# Mutating a nanobody against acylphosphatase

The binder covers a patch of acylphosphatase where a helix lies beside a β-sheet. Leucines and valines give the patch a hydrophobic middle, bordered by arginines, aspartates and exposed strand backbone. The binder is a 124-residue nanobody, with binding loops CDR1, CDR2 and CDR3.

Target sequence: MTRRVRALVSGDVQGVGYRWFVRGRAQERGLGGSATNLADGRVEVVLEGPDDDVLAVLRGLTGPDAAGRPTGADVVDEDPQSESGFRTG

Starting nanobody: QVQLQESGGGLVQAGGSLKLSCTASGLTIRYYTMGWFRQIARKKREFVASIDGEDGSTNYLDSVKGRFIISRDDAKNTLYLQMNSLKPEDTAVYYCAATFVPRDPEDPEEYTYWGQGTQVTVSS

Predicted starting complex, target first:
Amino acid sequence: MTRRVRALVSGDVQGVGYRWFVRGRAQERGLGGSATNLADGRVEVVLEGPDDDVLAVLRGLTGPDAAGRPTGADVVDEDPQSESGFRTG
Amino acid sequence: QVQLQESGGGLVQAGGSLKLSCTASGLTIRYYTMGWFRQIARKKREFVASIDGEDGSTNYLDSVKGRFIISRDDAKNTLYLQMNSLKPEDTAVYYCAATFVPRDPEDPEEYTYWGQGTQVTVSS
Repeated sequence: MTRRVRALVSGDVQGVGYRWFVRGRAQERGLGGSATNLADGRVEVVLEGPDDDVLAVLRGLTGPDAAGRPTGADVVDEDPQSESGFRTG
Repeated sequence: QVQLQESGGGLVQAGGSLKLSCTASGLTIRYYTMGWFRQIARKKREFVASIDGEDGSTNYLDSVKGRFIISRDDAKNTLYLQMNSLKPEDTAVYYCAATFVPRDPEDPEEYTYWGQGTQVTVSS
């Protein structure tokens, strides 16, 4: 099944390689989506793909291997958009 | 913008039952570890039950095992605590809490979001 999630990741996550960390994890599993710095200091992460792969990457967004110091995430479901490729911004 | 709102507390006789609800907005609860905590008078908040966001596994305080059941309804974005065989020592303010991928779901300091609490009073 295909799932799309949007996570607003809090913590020390801008300017520390966090978006590249997310991109790497998403690319390992072939997920579509994006990681975008927001003006409020959070990173917006969108992940789309098979349920198990999205959940694995999502759960790692604040894990010990993450770049920077992510402290939490506000996560919501979205309708899938058939997105391929992963972009950073 | 994230809010947790408890309801369903009240006064009940010993041996009775109550079902607490916690409705969330601003987050999708299936991705979180959700927990119920309670606070008796001036004591620290005590872990009651948790349900894991990853696999739905549950954990309970030993004294409530077999009497309390944590569950969730993802379609309603609502967490529940069914409390059966209530005892006077279950009297407390009950809090709903949420945390994203905790190391220790029993530790209240790991929880980011909290409701305002709902009073449960069990009379003998």

Numbering runs sequentially along each chain and follows no antibody scheme. All structures and binding outcomes here are computed, not measured. Each round mutates the baseline, meaning the best design so far, and is compared with it.

## Round 1: T28W and Y32G

With T28W and Y32G in place, the binder is predicted to underperform the baseline badly. In the baseline, these CDR1 residues hydrogen-bond to the target's strand backbone: Thr28 at Val75 and Asp77, Tyr32 at Ala73 and Val75. The variant has no reliable pose. Tryptophan may crowd the strand, or glycine may loosen the loop.

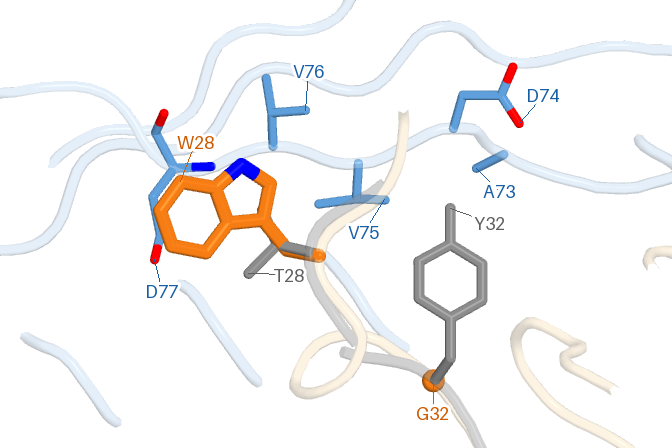
T28W and Y32G overlaid on the earlier pose by target Ala73 to Asp77, with old side chains gray, new ones orange and target residues blue. Only one of the repeated predictions is pictured each time, with dashes for its possible hydrogen bonds; only those that persist from model to model count as bonds in the text.

## Round 2: Y31T

For Y31T, the predicted outcome is a large loss of affinity. Tyr31 in CDR1 nestles against target Val5, Leu55, Leu58 and Val75 and hydrogen-bonds to Arg3 and Asp77. With threonine, no trustworthy complex emerges. Threonine keeps a hydroxyl, but is probably too short to cover the hydrophobic patch and reach its polar rim.

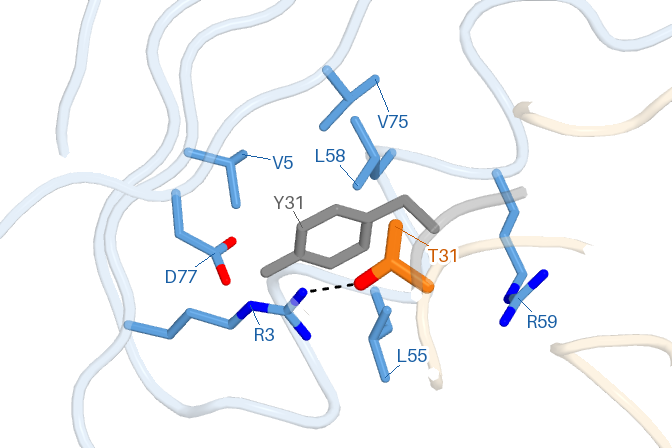
Y31T with target Arg3, Val5, Leu55, Leu58, Val75 and Asp77.

## Round 3: G26D and T28F

Given G26D and T28F, the model expects greatly diminished binding. Gly26 in CDR1 only grazes target Val76, while Thr28 pairs with the strand. The variant's placement is uncertain. An aromatic ring at 28 may obstruct that close approach, though replacing the flexible glycine could also strain the loop.

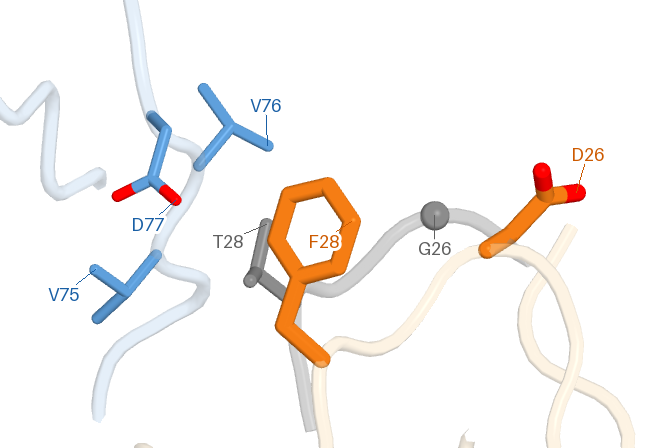
G26D and T28F beside target Val75, Val76 and Asp77.

## Round 4: G53S and V101D

Predicted affinity after G53S and V101D turns out much lower. Gly53 in CDR2 has no persistent target contact, and Val101 in CDR3 rests against target Arg59. Aspartate could in principle pair with that arginine, yet no dependable pose results. The contacts do not identify the cause.

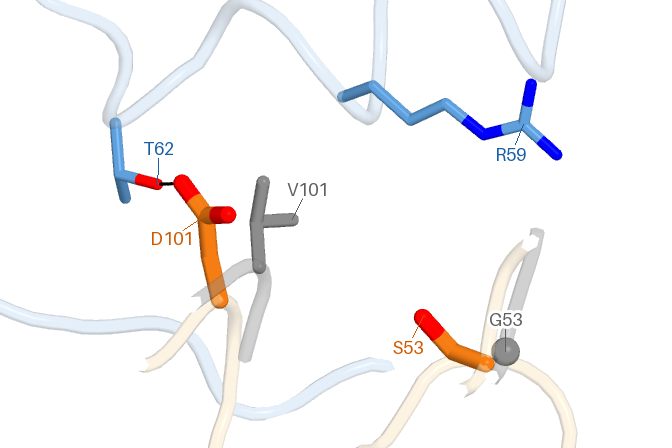
G53S and V101D near target Arg59 and Thr62.

## Round 5: T28D and E54P

Carrying T28D and E54P, the modelled complex appears far less stable than the baseline, and its geometry is unresolved. Aspartate at 28 would bring negative charge near target Asp77. Proline removes the salt bridge from Glu54 in CDR2 to target Arg59 and constrains the backbone. Either could be costly.

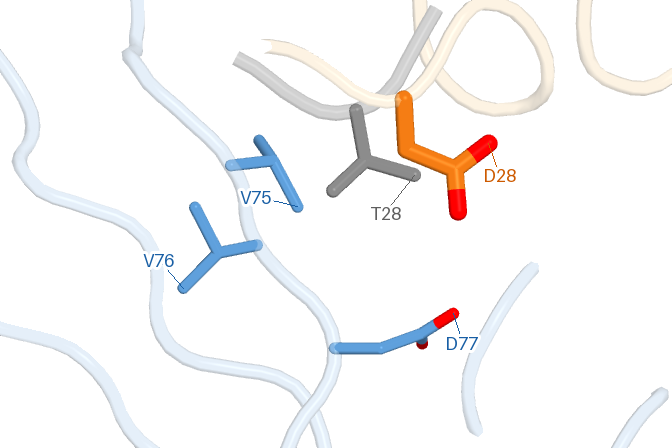
T28D beside target Val75, Val76 and Asp77.

## Round 6: T28S and Y113N

With T28S and Y113N in place, the binder is predicted to outbind the baseline. Ser28 keeps threonine's hydrogen bonds to the backbone of target Val75 and Asp77. In CDR3, Asn113 only brushes target Asp74, to which Tyr113 was hydrogen-bonded. The binder's framework Val2 now leans on Asp74, while Glu54 loses its salt bridge to target Arg59.

Smaller side chains may let the binder settle against the strand, but neither mutation can be credited alone. Both carry forward.

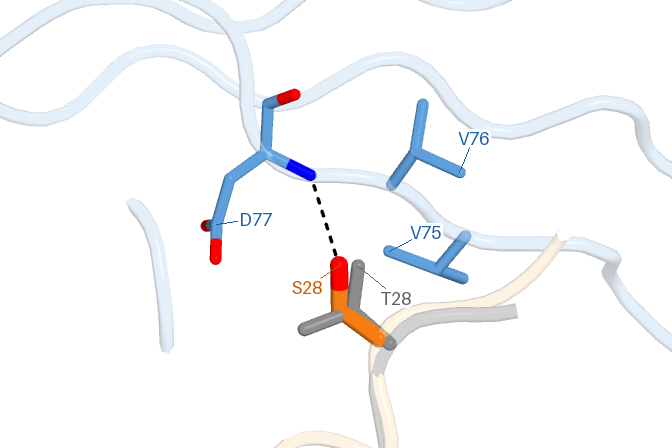
T28S beside target Val75, Val76 and Asp77.

## Round 7: Y31V and E54I

For Y31V and E54I, the forecast is a steep loss of affinity. Valine is hydrophobic but lacks tyrosine's reach and its hydroxyl for target Arg3 and Asp77. Isoleucine removes the negative charge lying against target Arg59. The binder cannot be placed reliably, and round 2 suggests that losing Tyr31 could suffice.

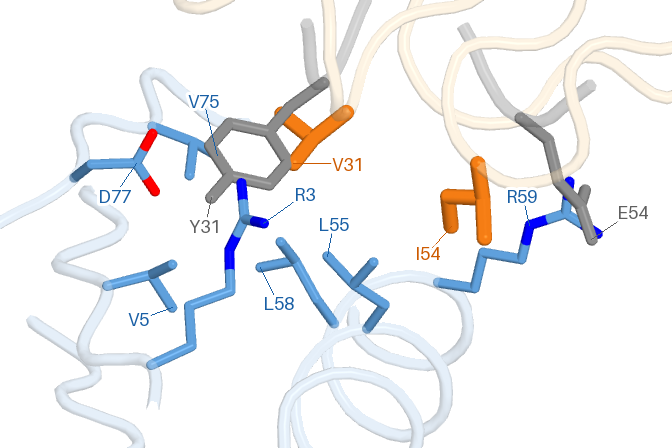
Y31V and E54I with target Arg3, Leu55, Leu58, Arg59 and Asp77.

## Round 8: S28N and Y31E

Given S28N and Y31E, expected binding is sharply diminished, with no convincing pose. Asparagine enlarges the residue paired with the target strand. Glutamate at 31 might attract target Arg3, but would put a charge among the leucines and valines that the ring covered, close to target Asp77.

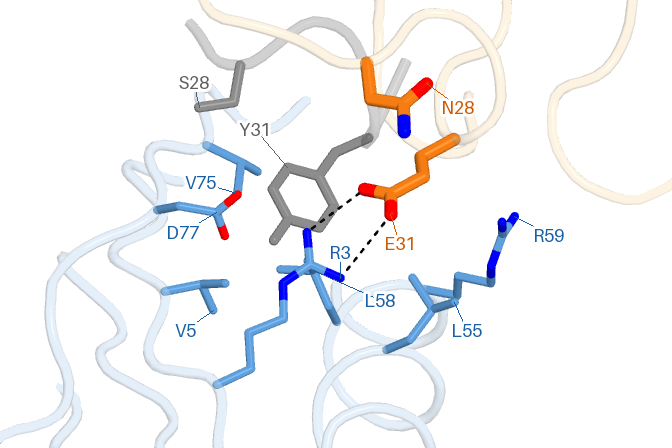
S28N and Y31E with target Arg3, Leu55, Leu58, Val75 and Asp77.

## Round 9: Y32I and E54Q

Computed affinity following Y32I and E54Q is far lower. Tyr32 lies against target Val75 and hydrogen-bonds to the strand backbone, which isoleucine's side chain cannot do. Glutamine neutralizes position 54, next to target Arg59. The modelled arrangement is unreliable, and the two effects cannot be separated.

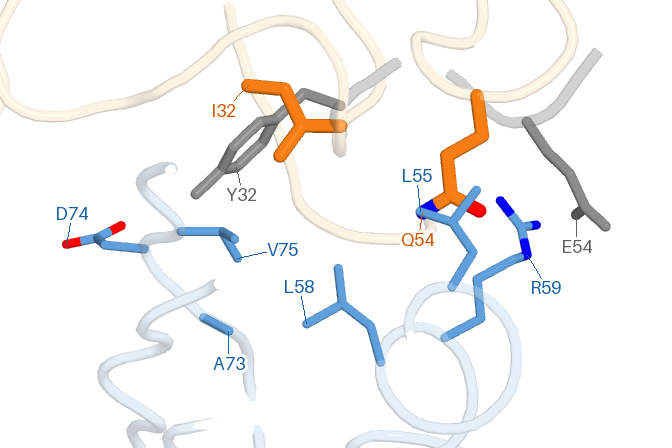
Y32I and E54Q with target Arg59, Ala73, Asp74 and Val75.

## Round 10: Y31N

Carrying Y31N, the predicted complex appears much less stable than the baseline and has no well-defined pose. Asparagine can form hydrogen bonds, but offers little surface to target Val5, Leu55, Leu58 and Val75. As with threonine, polarity alone seems a poor substitute for the tyrosine.

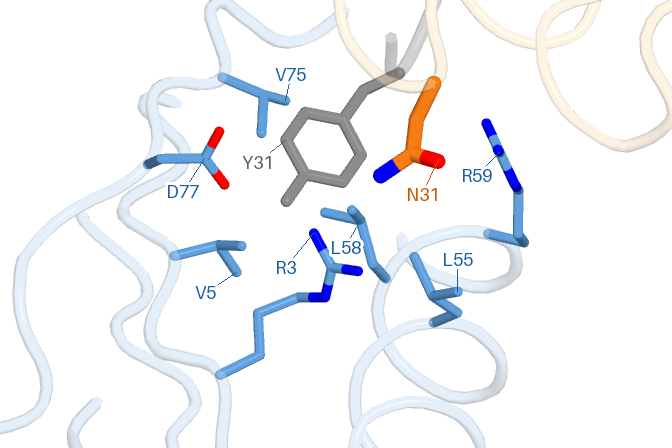
Y31N overlaid on the earlier pose, with target Arg3, Val5, Leu55, Leu58, Val75 and Asp77.

## Round 11: S28G and R30K

With S28G and R30K in place, the binder is expected to fall far short of the baseline. Arg30 in CDR1 forms a salt bridge with target Asp77, despite the like charge of nearby target Arg3. Lysine keeps the charge but changes its geometry, while glycine removes Ser28's hydroxyl and adds flexibility. No credible pose shows which matters.

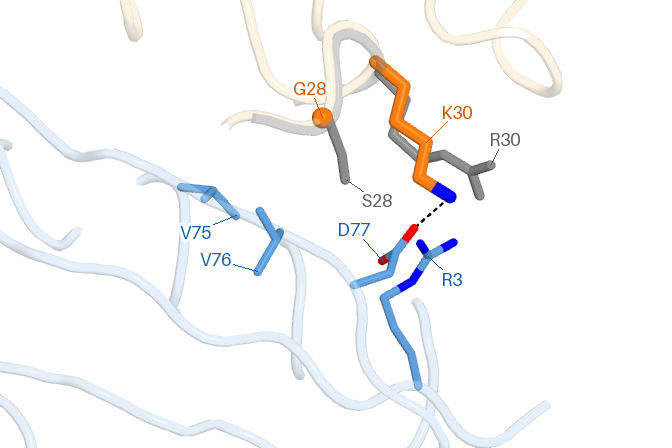
S28G and R30K with target Arg3, Val75, Val76 and Asp77.

## Round 12: L27W and F100Q

For L27W and F100Q, the prediction is a major loss of affinity, with the binder's position left uncertain. Leu27 in CDR1 only skims target Val75 and Val76, whereas Phe100 in CDR3 sits against target Leu58, Thr62, Ala73 and Val75. Polar glutamine probably suits that largely hydrophobic surface poorly, and tryptophan may also disturb CDR1.

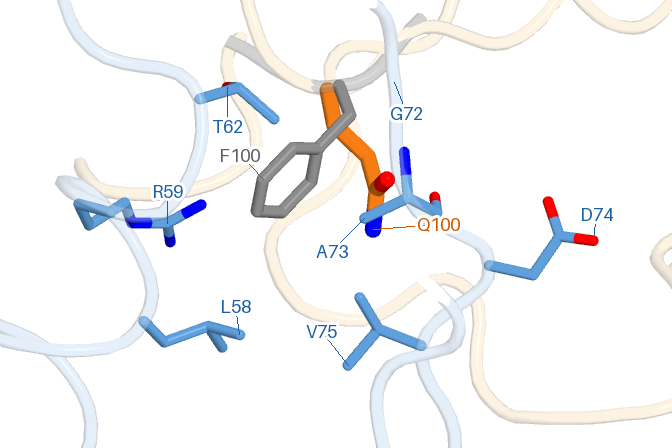
F100Q overlaid on the earlier pose, with target Leu58, Thr62, Ala73 and Val75.

## Round 13: Y32D

Given Y32D, the model expects greatly improved binding. Asp32 gives up tyrosine's hydrogen bonds to target Ala73 and Val75, and only grazes Ala73. Elsewhere, Ser28 gains contact with target Val76, and Asn113 hydrogen-bonds to target Asp74.

Aspartate's own contacts do not explain the gain. Removing the large ring may let neighboring residues fit the strand better. Y32D joins the baseline.

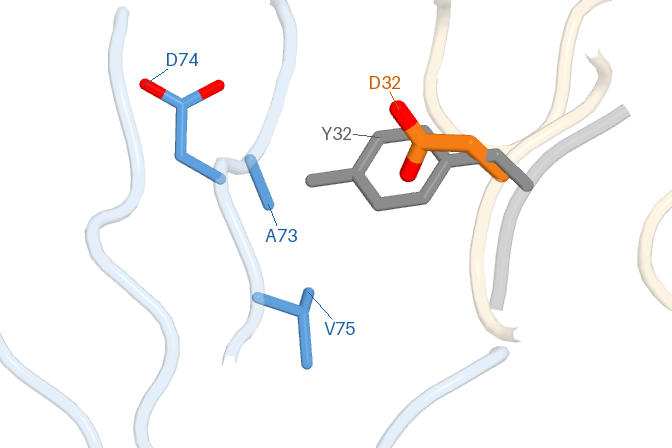
Y32D beside target Ala73, Asp74 and Val75.

## Round 14: R30H and E54Q

Predicted affinity after R30H and E54Q comes out much lower. His30 escapes the repulsion from target Arg3, but trades the salt bridge with Asp77 for a hydrogen bond. Gln54 lies against target Arg59 and hydrogen-bonds to it, where Glu54 made only slight contact. That closer contact may not make up for losing charges complementary to the target's.

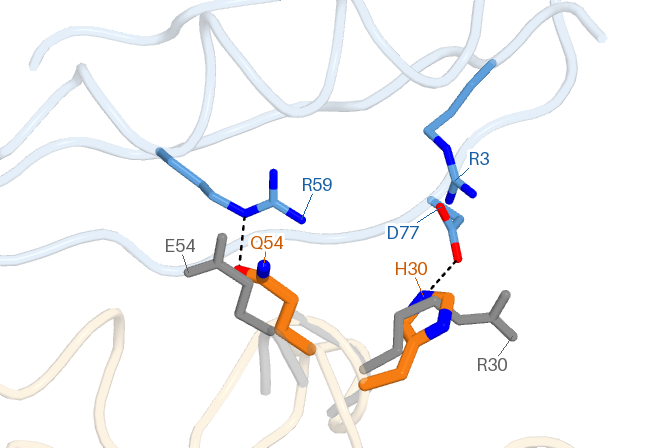
R30H and E54Q with target Arg3, Arg59 and Asp77.

## Round 15: Y31M and G53T

Carrying Y31M and G53T, the computed complex appears far less stable than the baseline and cannot be positioned with confidence. Methionine is long and hydrophobic, but cannot reproduce tyrosine's hydrogen bonds to target Arg3 and Asp77. Gly53 now hydrogen-bonds through its backbone to target Arg59, an approach that branched threonine could hinder.

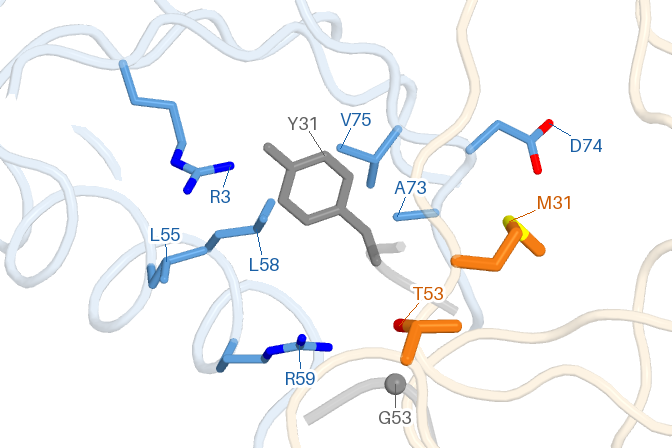
Y31M and G53T overlaid on the earlier pose, with target Arg3, Leu55, Leu58, Arg59 and Val75.

## Round 16: S28R and Y31G

With S28R and Y31G in place, the binder is predicted to trail the baseline by a wide margin. Arginine adds a long side chain where serine fits against target Val75 to Asp77. Glycine strips away the ring and hydroxyl at 31, probably leaving the hydrophobic patch uncovered. Modelling finds no reliable arrangement.

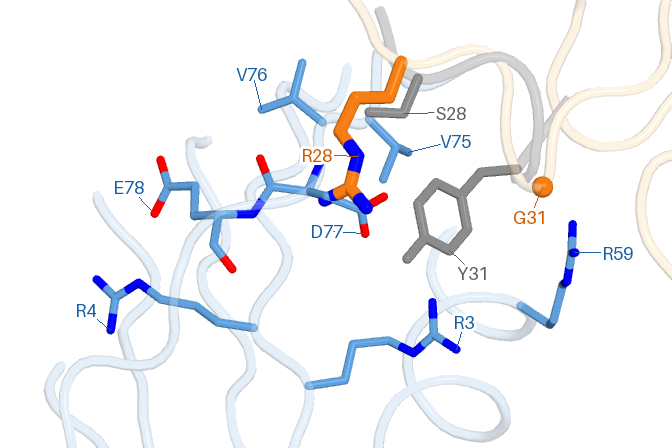
S28R and Y31G overlaid on the earlier pose, with target Arg3, Arg59 and Val75 to Asp77.

## Round 17: F100M and N113R

For F100M and N113R, the computed outcome is a large drop in affinity. Met100 retains contact with target Leu58 but loses Thr62, Ala73 and Val75. Arg113 turns the hydrogen bond with target Asp74 into a salt bridge, but approaches target Arg42's like charge.

Ser28 also shifts, losing target Val76 and the Asp77 backbone, though it still hydrogen-bonds to Asp77. Reduced coverage, repulsion and this shift plausibly outweigh the new bridge.

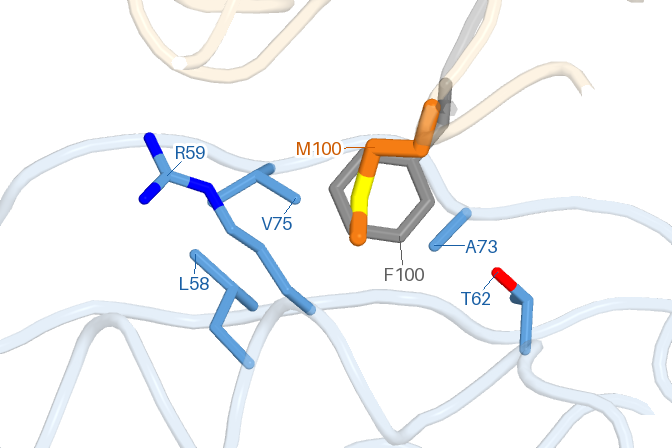
F100M with target Leu58, Thr62, Ala73 and Val75.

## Round 18: D32H and G53A

Given D32H and G53A, the model expects improved binding. Where aspartate hardly reached the target, His32 hydrogen-bonds to the backbone of target Ala73 and Val75 and rests against Asp74 and Val75. Ala53 loses glycine's backbone bond to target Arg59, but Glu54 regains its salt bridge there.

Histidine may supply tyrosine's bonding with less bulk, although its share of the gain is not isolated. Both mutations carry forward.

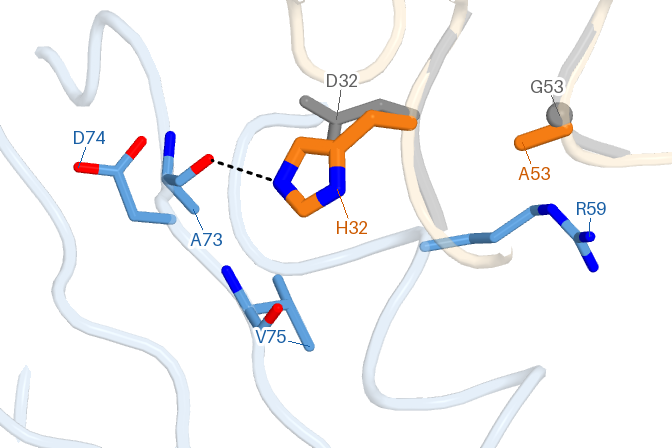
D32H and G53A with target Arg59, Ala73, Asp74 and Val75.

## Round 19: S28T and H32Y

Predicted affinity following S28T and H32Y, both returns to starting residues, is much lower. Thr28 makes the same contacts as serine. Tyr32 keeps the backbone hydrogen bonds but loses contact with target Asp74, and Asn113 loses its hydrogen bond to that residue. These changes look modest for such a drop, but agree with round 13 in suggesting that tyrosine fits less well here.

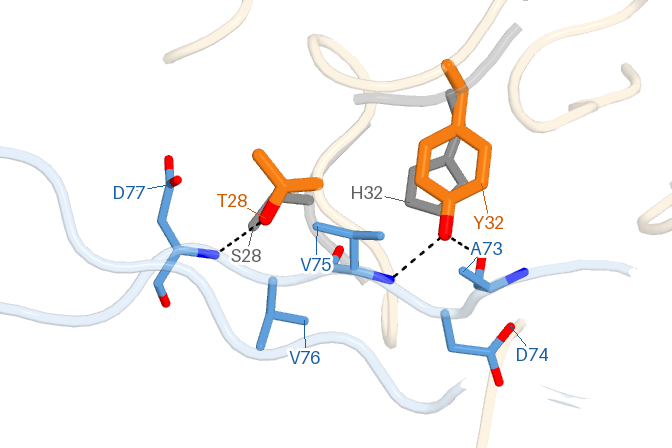
S28T and H32Y beside target Ala73 to Asp77.

## What this target wants from a binder

The best design comes from round 18 and carries T28S, Y32H, G53A and Y113N. It is predicted to bind far better than the start, with a confidently modelled interface.

Final nanobody: QVQLQESGGGLVQAGGSLKLSCTASGLSIRYHTMGWFRQIARKKREFVASIDAEDGSTNYLDSVKGRFIISRDDAKNTLYLQMNSLKPEDTAVYYCAATFVPRDPEDPEEYTNWGQGTQVTVSS

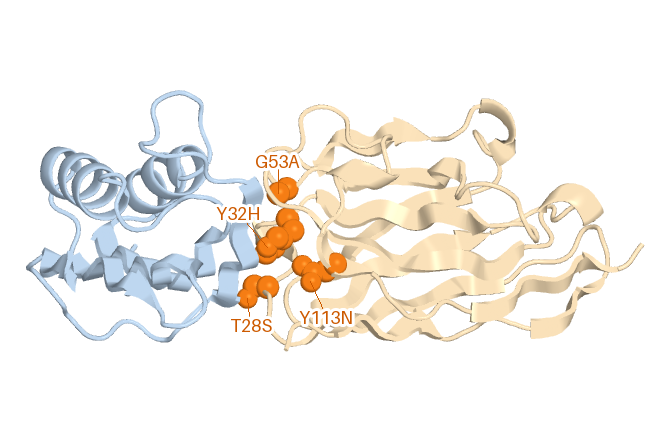
The final complex, with the target pale blue, the binder pale orange and side chains that differ from the start as orange spheres.

The predictions favor aromatic residues over the target's hydrophobic patch. Binder Tyr31 covers target Val5, Leu55, Leu58 and Val75 while hydrogen-bonding to Arg3 and Asp77, and every variant replacing it scores far worse. Binder Phe100 extends the coverage to target Thr62 and Ala73, though it is only ever replaced alongside another mutation.

Along the target strand from Ala73 to Asp77, the predictions favor compact polar residues on the binder: serine at 28, histidine at 32 and asparagine at 113. At the rim, they favor keeping binder Arg30 opposite target Asp77 and binder Glu54 opposite target Arg59. These preferences rest mostly on paired mutations.

The changes to avoid, on these predictions, are replacing Tyr31 or Phe100, putting bulk or charge at 28, restoring tyrosine at 32, and neutralizing the rim charges together. An added hydrogen bond or salt bridge need not improve predicted binding when the surrounding fit suffers.